Client: The target is a DUF7673 domain-containing protein, with this sequence: MPEDQLKNTLDELFQYQTERPAIRKAGIDALVRLVPVALRDTGQSGVVARFLLGLYNGPAHPFDLTELRRLDVGLFDDFIAVLRLDNTPEQEVHTYLPNGDAIWQELRGNWA

The starting antibody Fv, numbered sequentially along each chain, is: VH: EVKLHQSGAELVNPGASVKISCKAPGYSSGNNRREWVKQRPGHGLEWIGEIKIRKGETNYNEKFKDKATFTADTSSNTAYMQLSSLTSDDSAVYYCAKRNLRYWGQGTTVTVSS VL: DIELTQSPSSMYASLGERVTITCKASQDRKLPINWFQQKPGKSPKTLIYHTFFLEDGVPSRFSGSGSGQDYSLIISSLEFEDMGIYYCLQHGALPRTFGGGTKLELK

In silico complex, binder last:
Amino acid sequence: MPEDQLKNTLDELFQYQTERPAIRKAGIDALVRLVPVALRDTGQSGVVARFLLGLYNGPAHPFDLTELRRLDVGLFDDFIAVLRLDNTPEQEVHTYLPNGDAIWQELRGNWA
Amino acid sequence: EVKLHQSGAELVNPGASVKISCKAPGYSSGNNRREWVKQRPGHGLEWIGEIKIRKGETNYNEKFKDKATFTADTSSNTAYMQLSSLTSDDSAVYYCAKRNLRYWGQGTTVTVSS
Amino acid sequence: DIELTQSPSSMYASLGERVTITCKASQDRKLPINWFQQKPGKSPKTLIYHTFFLEDGVPSRFSGSGSGQDYSLIISSLEFEDMGIYYCLQHGALPRTFGGGTKLELK
């Protein structure tokens, strides 16, 4: 491997390892903010719930990307943070929360 | 927050039936489950069961499946619970609730007397 | 059925005191626990849902904790309006079940 290609590969691996703790924290914090919204009975609750169900089981709960246009900026930023976390998944999305199985059971019961 | 509104108190004879209503004003999306709970002094609270208003699907606590019958009117967003063959043990306050017992109605007192 | 054993059944506490009410489940599993308060002649008012989440409009002095079999409601600094009866309930299994209640009175 040419020396320049090896250096670029090593730099990418080092940057990934450096950034991953911050991405994980931001994604988990965003997930913690999104769950209460999904569990309410408001206009935004359904959009957030379908997003969270889609991350859990995409084939069973497809998410319409045009629903992103309905989110306020804070919720949209939270979606992006969760997507960055889940883009390189370390564990299932519901397992980041201490009662995640019960939460996703309620989301399915409310929206599936 | 949307409040659940229940029908008024009932004074009924033993052996009769009573039907309690539970209405949520406005639109509610999703499966729209409505739950029922019995409360008597000295007996605590007991979950009677639930109905999915749009689908009409029900889940009953086995203890109450021969006592309670759930129906719903989707157009008015109203759930109903009928209690049959009333005895003094059925005298209680009955609550409706939703979102896994997170939001509660004001309660309906049923008094069974002769 | 999952049995919830709530303790204490009644207690006295002083204004400003930290109060802890416990709810023990008959099964060792992570249960979604709600905590609610009921005042005489009134309907239940949810304080905590899904074990950890504070209900909208409920003061931040209320918190929930627990997992497995042991769950707690904590009032960090008791206020006069906190008197009433507190209940836990589980909604992880059917039928839904309730604790026996804790009557909280001012000392």

Consultant: The structures and effects I describe come from a prediction model, not from measurement, and real binding may differ.

Client: What does heavy R99Q do?

Consultant: Predicted binding is essentially unchanged, so the parent sequence stays. In CDR-H3, Arg99 forms a salt bridge with target Asp41, hydrogen-bonds to the backbone of target Arg40 and rests against target Asn110. Neutral glutamine trades these for a hydrogen bond to the backbone of target Leu39, which suggests the charge is dispensable.

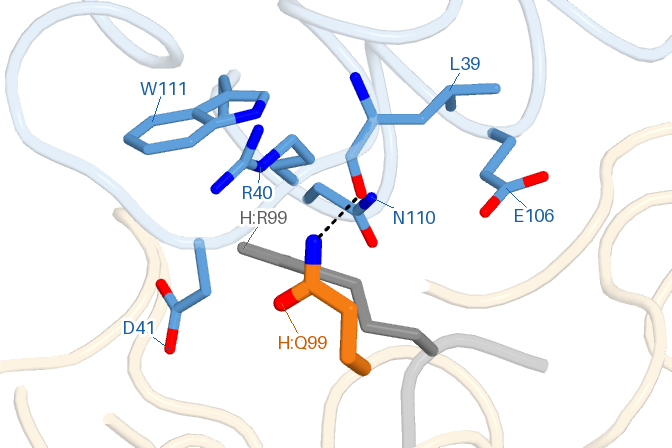
Heavy R99Q near target Leu39, Arg40 and Asp41, with the old side chain gray, the new one orange and target residues blue. Each close-up shows one of several predicted models, with close polar atoms joined by dashes; the text counts only contacts that most of the models share.

Client: And heavy Y103T with light H50N?

Consultant: That pair is expected to hurt. Heavy Tyr103, in CDR-H3, only brushes target Arg40, and threonine makes no lasting contact. Light His50, in CDR-L2, lies against Ala102, Ile103 and Glu106 of a target helix and hydrogen-bonds to target Glu106 and Asn99. Asparagine keeps only the Glu106 bond. Losing the ring's packing may matter, though neither change is isolated.

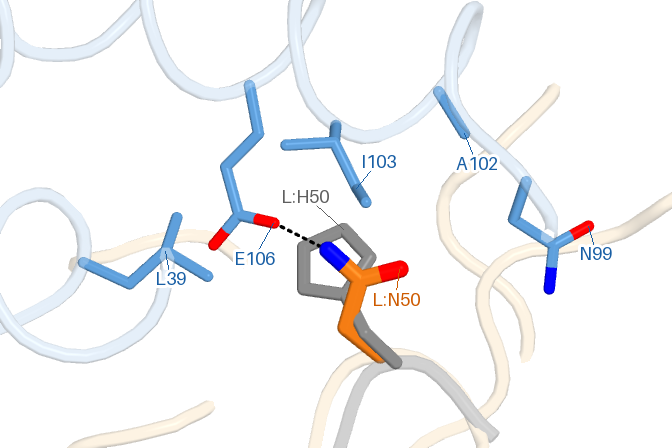
Light H50N with target Asn99, Ala102, Ile103 and Glu106.

Client: What about light P32T with light G92D?

Consultant: Predicted binding is greatly reduced. Pro32 in CDR-L1 sits against target Ala102, and Gly92 in CDR-L3 grazes target Gln105. The model cannot place the changed antibody reliably, so there are no new contacts to read. Either loop could be disturbed, since proline and glycine both shape the backbone.

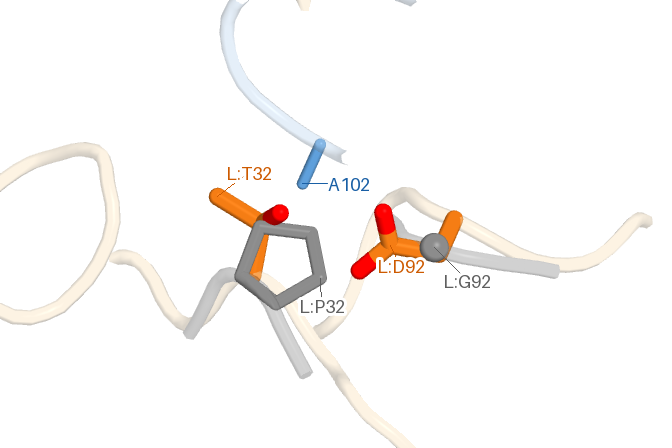
Light P32T and G92D beside target Ala102.

Client: How does heavy S28D with heavy R102G fare?

Consultant: It makes little difference to predicted binding. Ser28 in CDR-H1 loses its hydrogen bond to target Asp41, and Arg102 in CDR-H3 loses its bond to the backbone of target Leu39. Neither replacement holds a contact. Light Tyr49 gains contact with target Pro36, which may compensate.

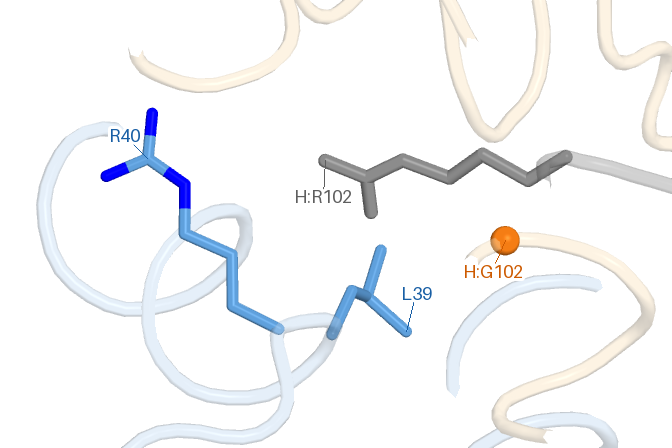
Heavy R102G beside target Leu39 and Arg40.

Client: What happens with heavy N100H?

Consultant: This change is expected to hurt badly. Asn100 in CDR-H3 hydrogen-bonds to target Glu106, and with histidine there is no dependable bound arrangement. I infer that the small amide fits beside this glutamate better than a ring does.

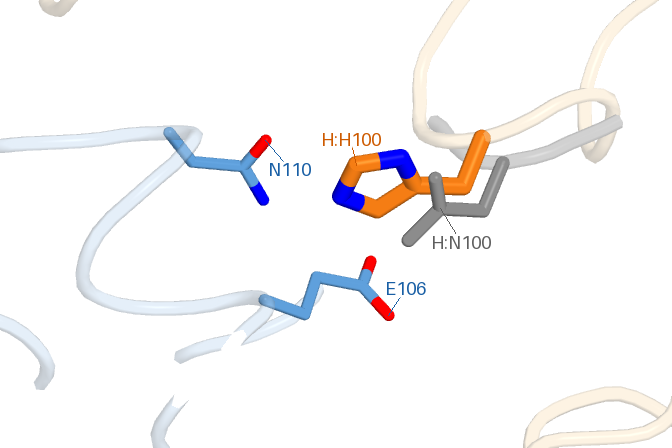
Heavy N100H with target Glu106 and Asn110.

Client: Suppose heavy N100H comes with light H91K.

Consultant: Predicted binding is reduced, though less severely than with N100H alone. Heavy His100 lies against target Glu106 and hydrogen-bonds to target Asn110 instead. In CDR-L3, light His91 hardly reaches that glutamate, whereas lysine forms a salt bridge with it. This probably explains the partial recovery, but the parent sequence stays ahead.

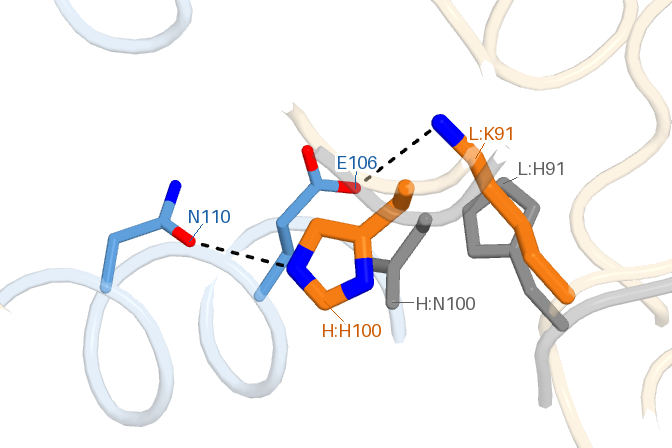
Heavy N100H and light H91K with target Glu106 and Asn110.

Client: What does light H50R do?

Consultant: It is expected to hurt. Arginine makes a salt bridge with target Glu106 and lies along target Ala102 and Gln105, but gives up histidine's contacts with target Ile103 and Asn99. Light Phe53 also leaves target Val35. The compact ring's fit seems to be worth more than the added charge pair.

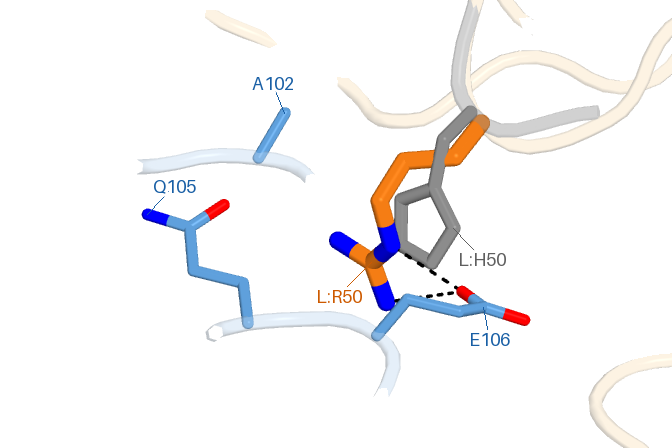
Light H50R with target Ala102, Gln105 and Glu106, the old binder laid onto the new pose.

Client: And light F52H?

Consultant: Predicted binding stays about level. Phe52 in CDR-L2 covers Pro98 and Asn99 in a target loop, while histidine only skims Asn99. That packing appears to contribute little.

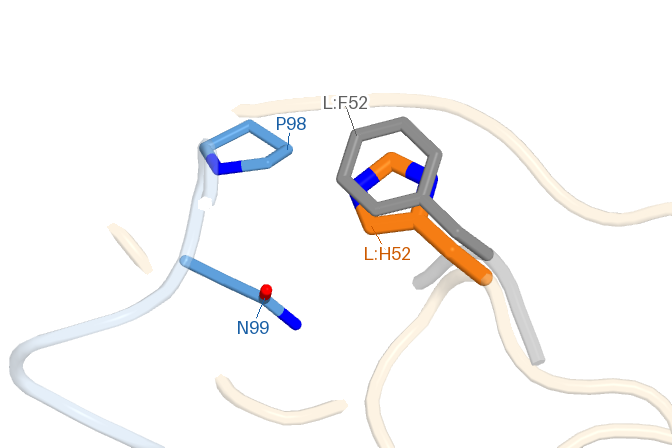
Light F52H beside target Pro98 and Asn99.

Client: How about heavy S29K with light Y49K?

Consultant: Together they sharply reduce predicted binding, and the complex becomes uncertain. Heavy Ser29 in CDR-H1 touches target Trp111, and light Tyr49, a framework residue, rests on target Leu39. Charged lysines may suit these hydrophobic partners poorly, but I cannot divide the blame.

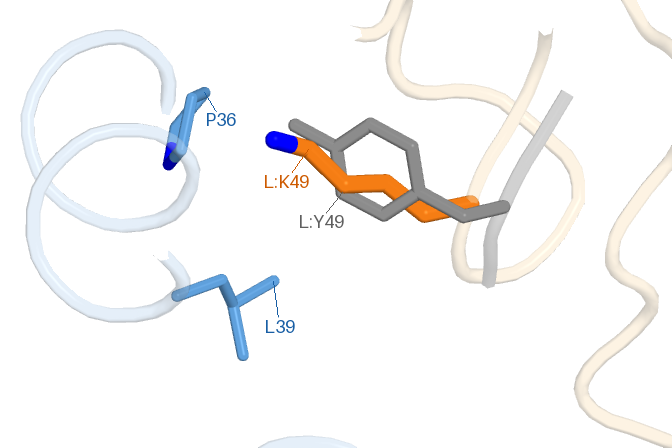
Light Y49K near target Pro36 and Leu39.

Client: What comes of heavy N31V with heavy R99T?

Consultant: The design is expected to bind less well. Asn31 in CDR-H1 hydrogen-bonds to the backbone of target Gly109 and Ala112, and pairs backbone to backbone with target Asn110. Valine, with no polar side chain, only nestles against target Asp41, Asn110 and Trp111. Heavy Thr99 loses arginine's bonds and makes glancing contacts. Both sites give up polar interactions, so either could be responsible.

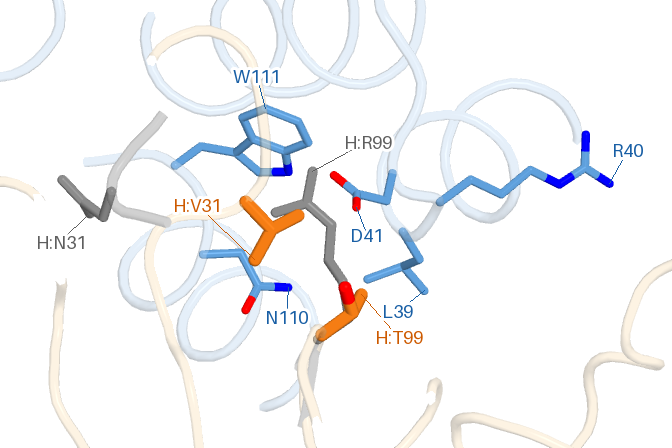
Heavy N31V and R99T with target Arg40, Asp41, Asn110 and Trp111, the old binder laid onto the new pose.

Client: And heavy K55Y with light G92F?

Consultant: Predicted binding is about the same. At heavy position 55 in CDR-H2, tyrosine stays as marginal to target Ala112 as lysine. Light Phe92 goes beyond glycine's faint contact, lying against target Ala102 and Gln105 and bonding to Gln105 through its own backbone. Small losses elsewhere may cancel that gain.

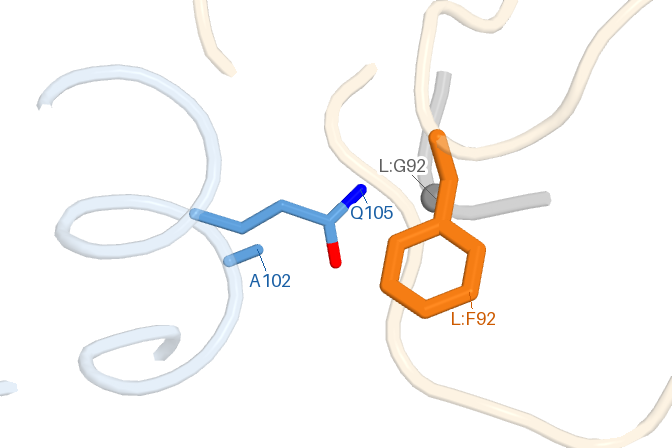
Light G92F with target Ala102 and Gln105.

Client: What about heavy R99Y with light H91F?

Consultant: A large drop in binding is predicted, with no trustworthy placement on the target. The design removes heavy Arg99's bonds to target Arg40 and Asp41 and puts a nonpolar ring at light position 91, near target Glu106. Since glutamine is tolerated at heavy position 99, lost charge alone is an unlikely cause.

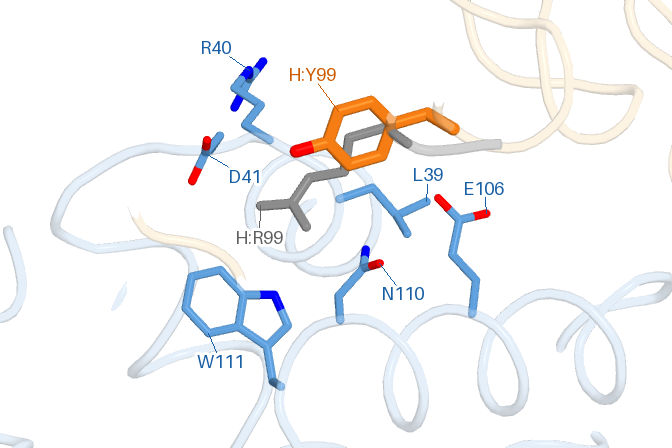
Heavy R99Y near target Arg40, Asp41 and Asn110.

Client: How does heavy R102W with light H50R do?

Consultant: It is expected to hurt greatly, and the model settles on no clear complex. Both heavy Arg102, bonded to the backbone of target Leu39, and light His50, against the target helix, are replaced. H50R alone costs less, so tryptophan probably adds harm, perhaps through its rigid bulk.

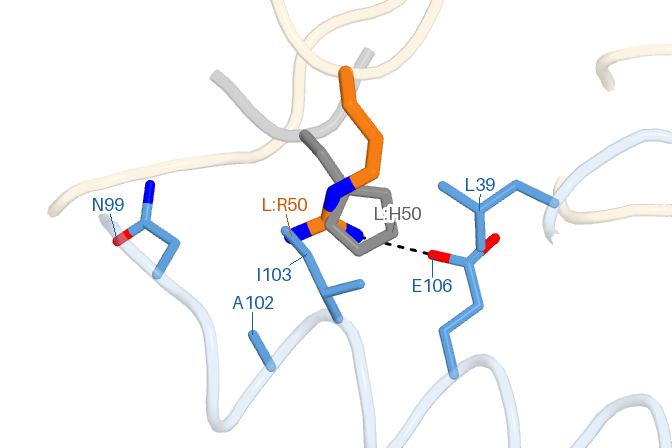
Light H50R with target Asn99, Ala102, Ile103 and Glu106.

Client: And heavy R99Y with light H50I?

Consultant: Predicted binding falls steeply, leaving the new contacts unknown. Isoleucine cannot reproduce light His50's side-chain bond to target Glu106, and tyrosine may crowd the target loop around Asp41. Both designs containing heavy Tyr99 fare very poorly, but each carries another change.

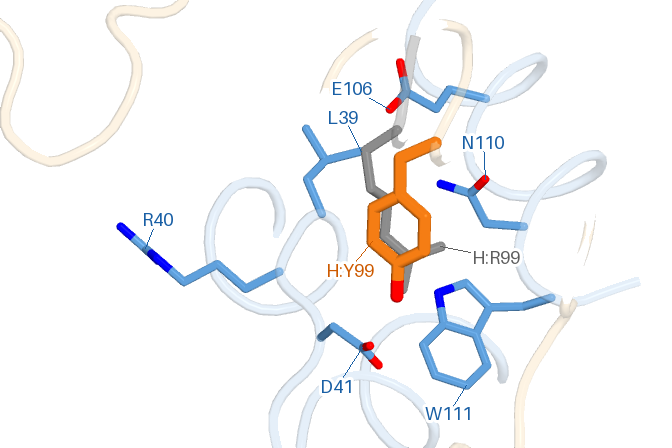
Heavy R99Y beside target Leu39, Arg40 and Asp41.

Client: What is the effect of heavy G30L with light F53T?

Consultant: Predicted binding is much reduced, and the antibody's position is unresolved. Heavy Gly30 in CDR-H1 lies just by target Asn110 and Trp111, where leucine may not fit. Light Phe53 in CDR-L2 covers a hydrophobic patch of target Val35, Pro36 and Ile103, which small, polar threonine could hardly span. Either might explain the loss.

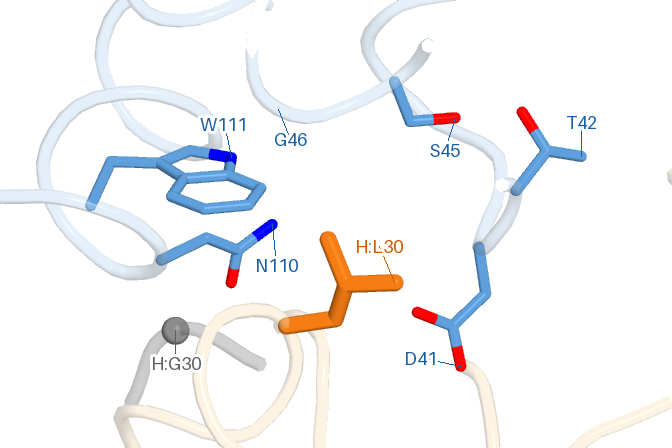
Heavy G30L near target Asp41, Asn110 and Trp111.

Client: What does heavy R33L do?

Consultant: It is expected to help, and this design becomes the parent sequence. Arg33 in CDR-H1 hydrogen-bonds to target Asn110, while leucine has no stable target contact. Elsewhere, heavy Arg99 gains a bond to the backbone of target Leu39, and light Thr51 gains one to target Asn99. The contacts at position 33 don't explain the benefit; leucine may let the loops settle differently.

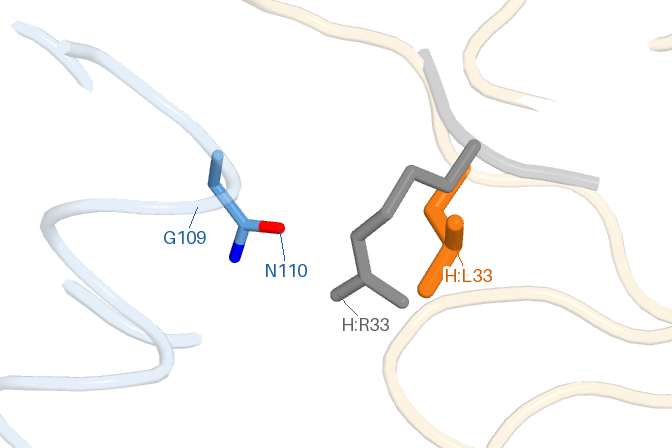
Heavy R33L near target Gly109 and Asn110.

Client: And heavy S29P with heavy K52R?

Consultant: Predicted binding is improved, so both changes join the parent sequence. Ser29, by now only grazing target Trp111, gives way to a proline that sits against it, a good match for an aromatic ring. In CDR-H2, Lys52 has no regular partner, but arginine reaches the end of the target helix, hydrogen-bonding to Asn110 and the backbone of Gly109. Either change, or both, could supply the gain.

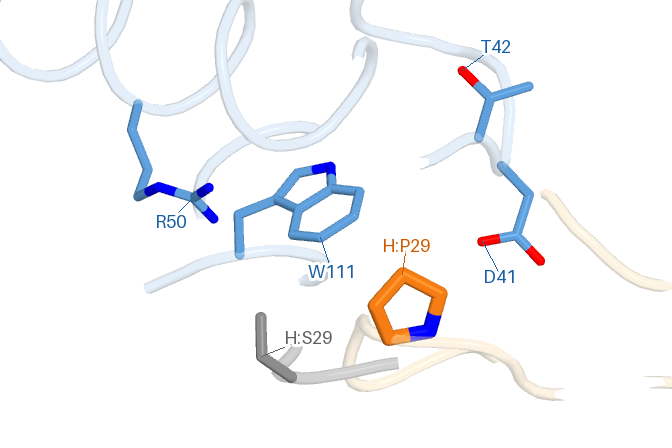
Heavy S29P with target Asp41, Thr42 and Trp111.

Client: What about heavy N32I with heavy R99Q?

Consultant: The pair is expected to help and is carried forward. In CDR-H1, Asn32 scarcely meets target Asp41, whereas isoleucine fits against target Asp41 and Asn110. Gln99 bonds to the backbone of target Leu39 in place of arginine's contacts with target Arg40 and Asp41. Heavy Pro29 and Gly30 also engage Asp41, while heavy Lys98 loses its salt bridge to it. R99Q alone is neutral in the starting sequence, which points toward isoleucine without proving it in this background.

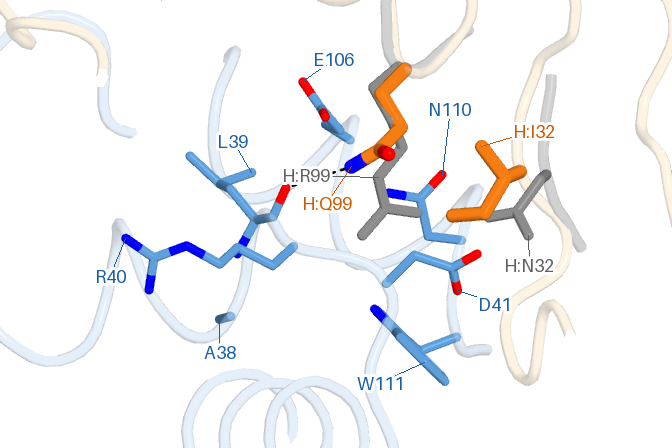
Heavy R99Q and N32I with target Leu39, Arg40, Asp41 and Asn110.

Client: Which design is best overall?

Consultant: The one carrying heavy S29P, N32I, R33L, K52R and R99Q, with the light chain untouched. Its predicted binding is far better than at the start, and its interface is modelled with confidence: VH: EVKLHQSGAELVNPGASVKISCKAPGYSPGNILREWVKQRPGHGLEWIGEIRIRKGETNYNEKFKDKATFTADTSSNTAYMQLSSLTSDDSAVYYCAKQNLRYWGQGTTVTVSS VL: DIELTQSPSSMYASLGERVTITCKASQDRKLPINWFQQKPGKSPKTLIYHTFFLEDGVPSRFSGSGSGQDYSLIISSLEFEDMGIYYCLQHGALPRTFGGGTKLELK

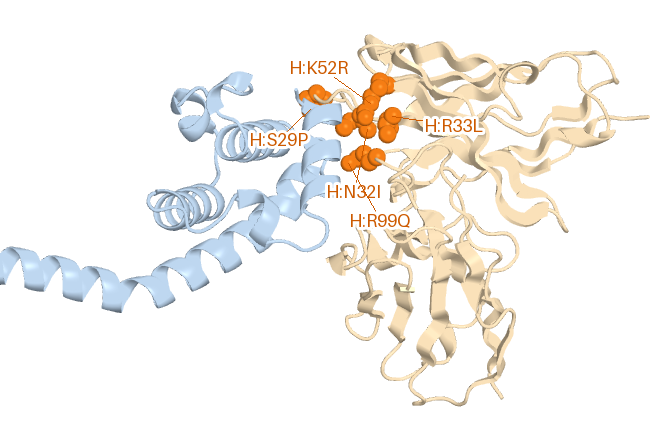
The final complex, with the target pale blue, the binder pale orange and side chains that differ from the start as orange spheres.

Client: So what does this target want from a binder?

Consultant: Around target Asp41, Asn110 and Trp111, the predictions favor close packing and hydrogen bonds from the heavy chain. That means proline at 29 and isoleucine at 32 for packing, glycine at 30 and asparagine at 31 for backbone bonds, and arginine at 52 to reach target Gly109 and Asn110. Leucine is preferred to arginine at heavy 33, apparently indirectly. Glutamine suffices at heavy 99, and the small amide of heavy Asn100 suits target Glu106.

On the light chain, they favor keeping His50 against target Ala102, Ile103 and Glu106, Pro32 against target Ala102, and aromatic Tyr49 and Phe53 over the patch around target Val35, Pro36 and Leu39. Light position 52 is more forgiving.

They argue against histidine at heavy 100 and arginine at light 50. Less certainly, because these come paired with other changes, they disfavor bulky aromatics at heavy 99 and 102 and lysines beside the target's hydrophobic residues. An added salt bridge is not expected to pay if it costs a close fit.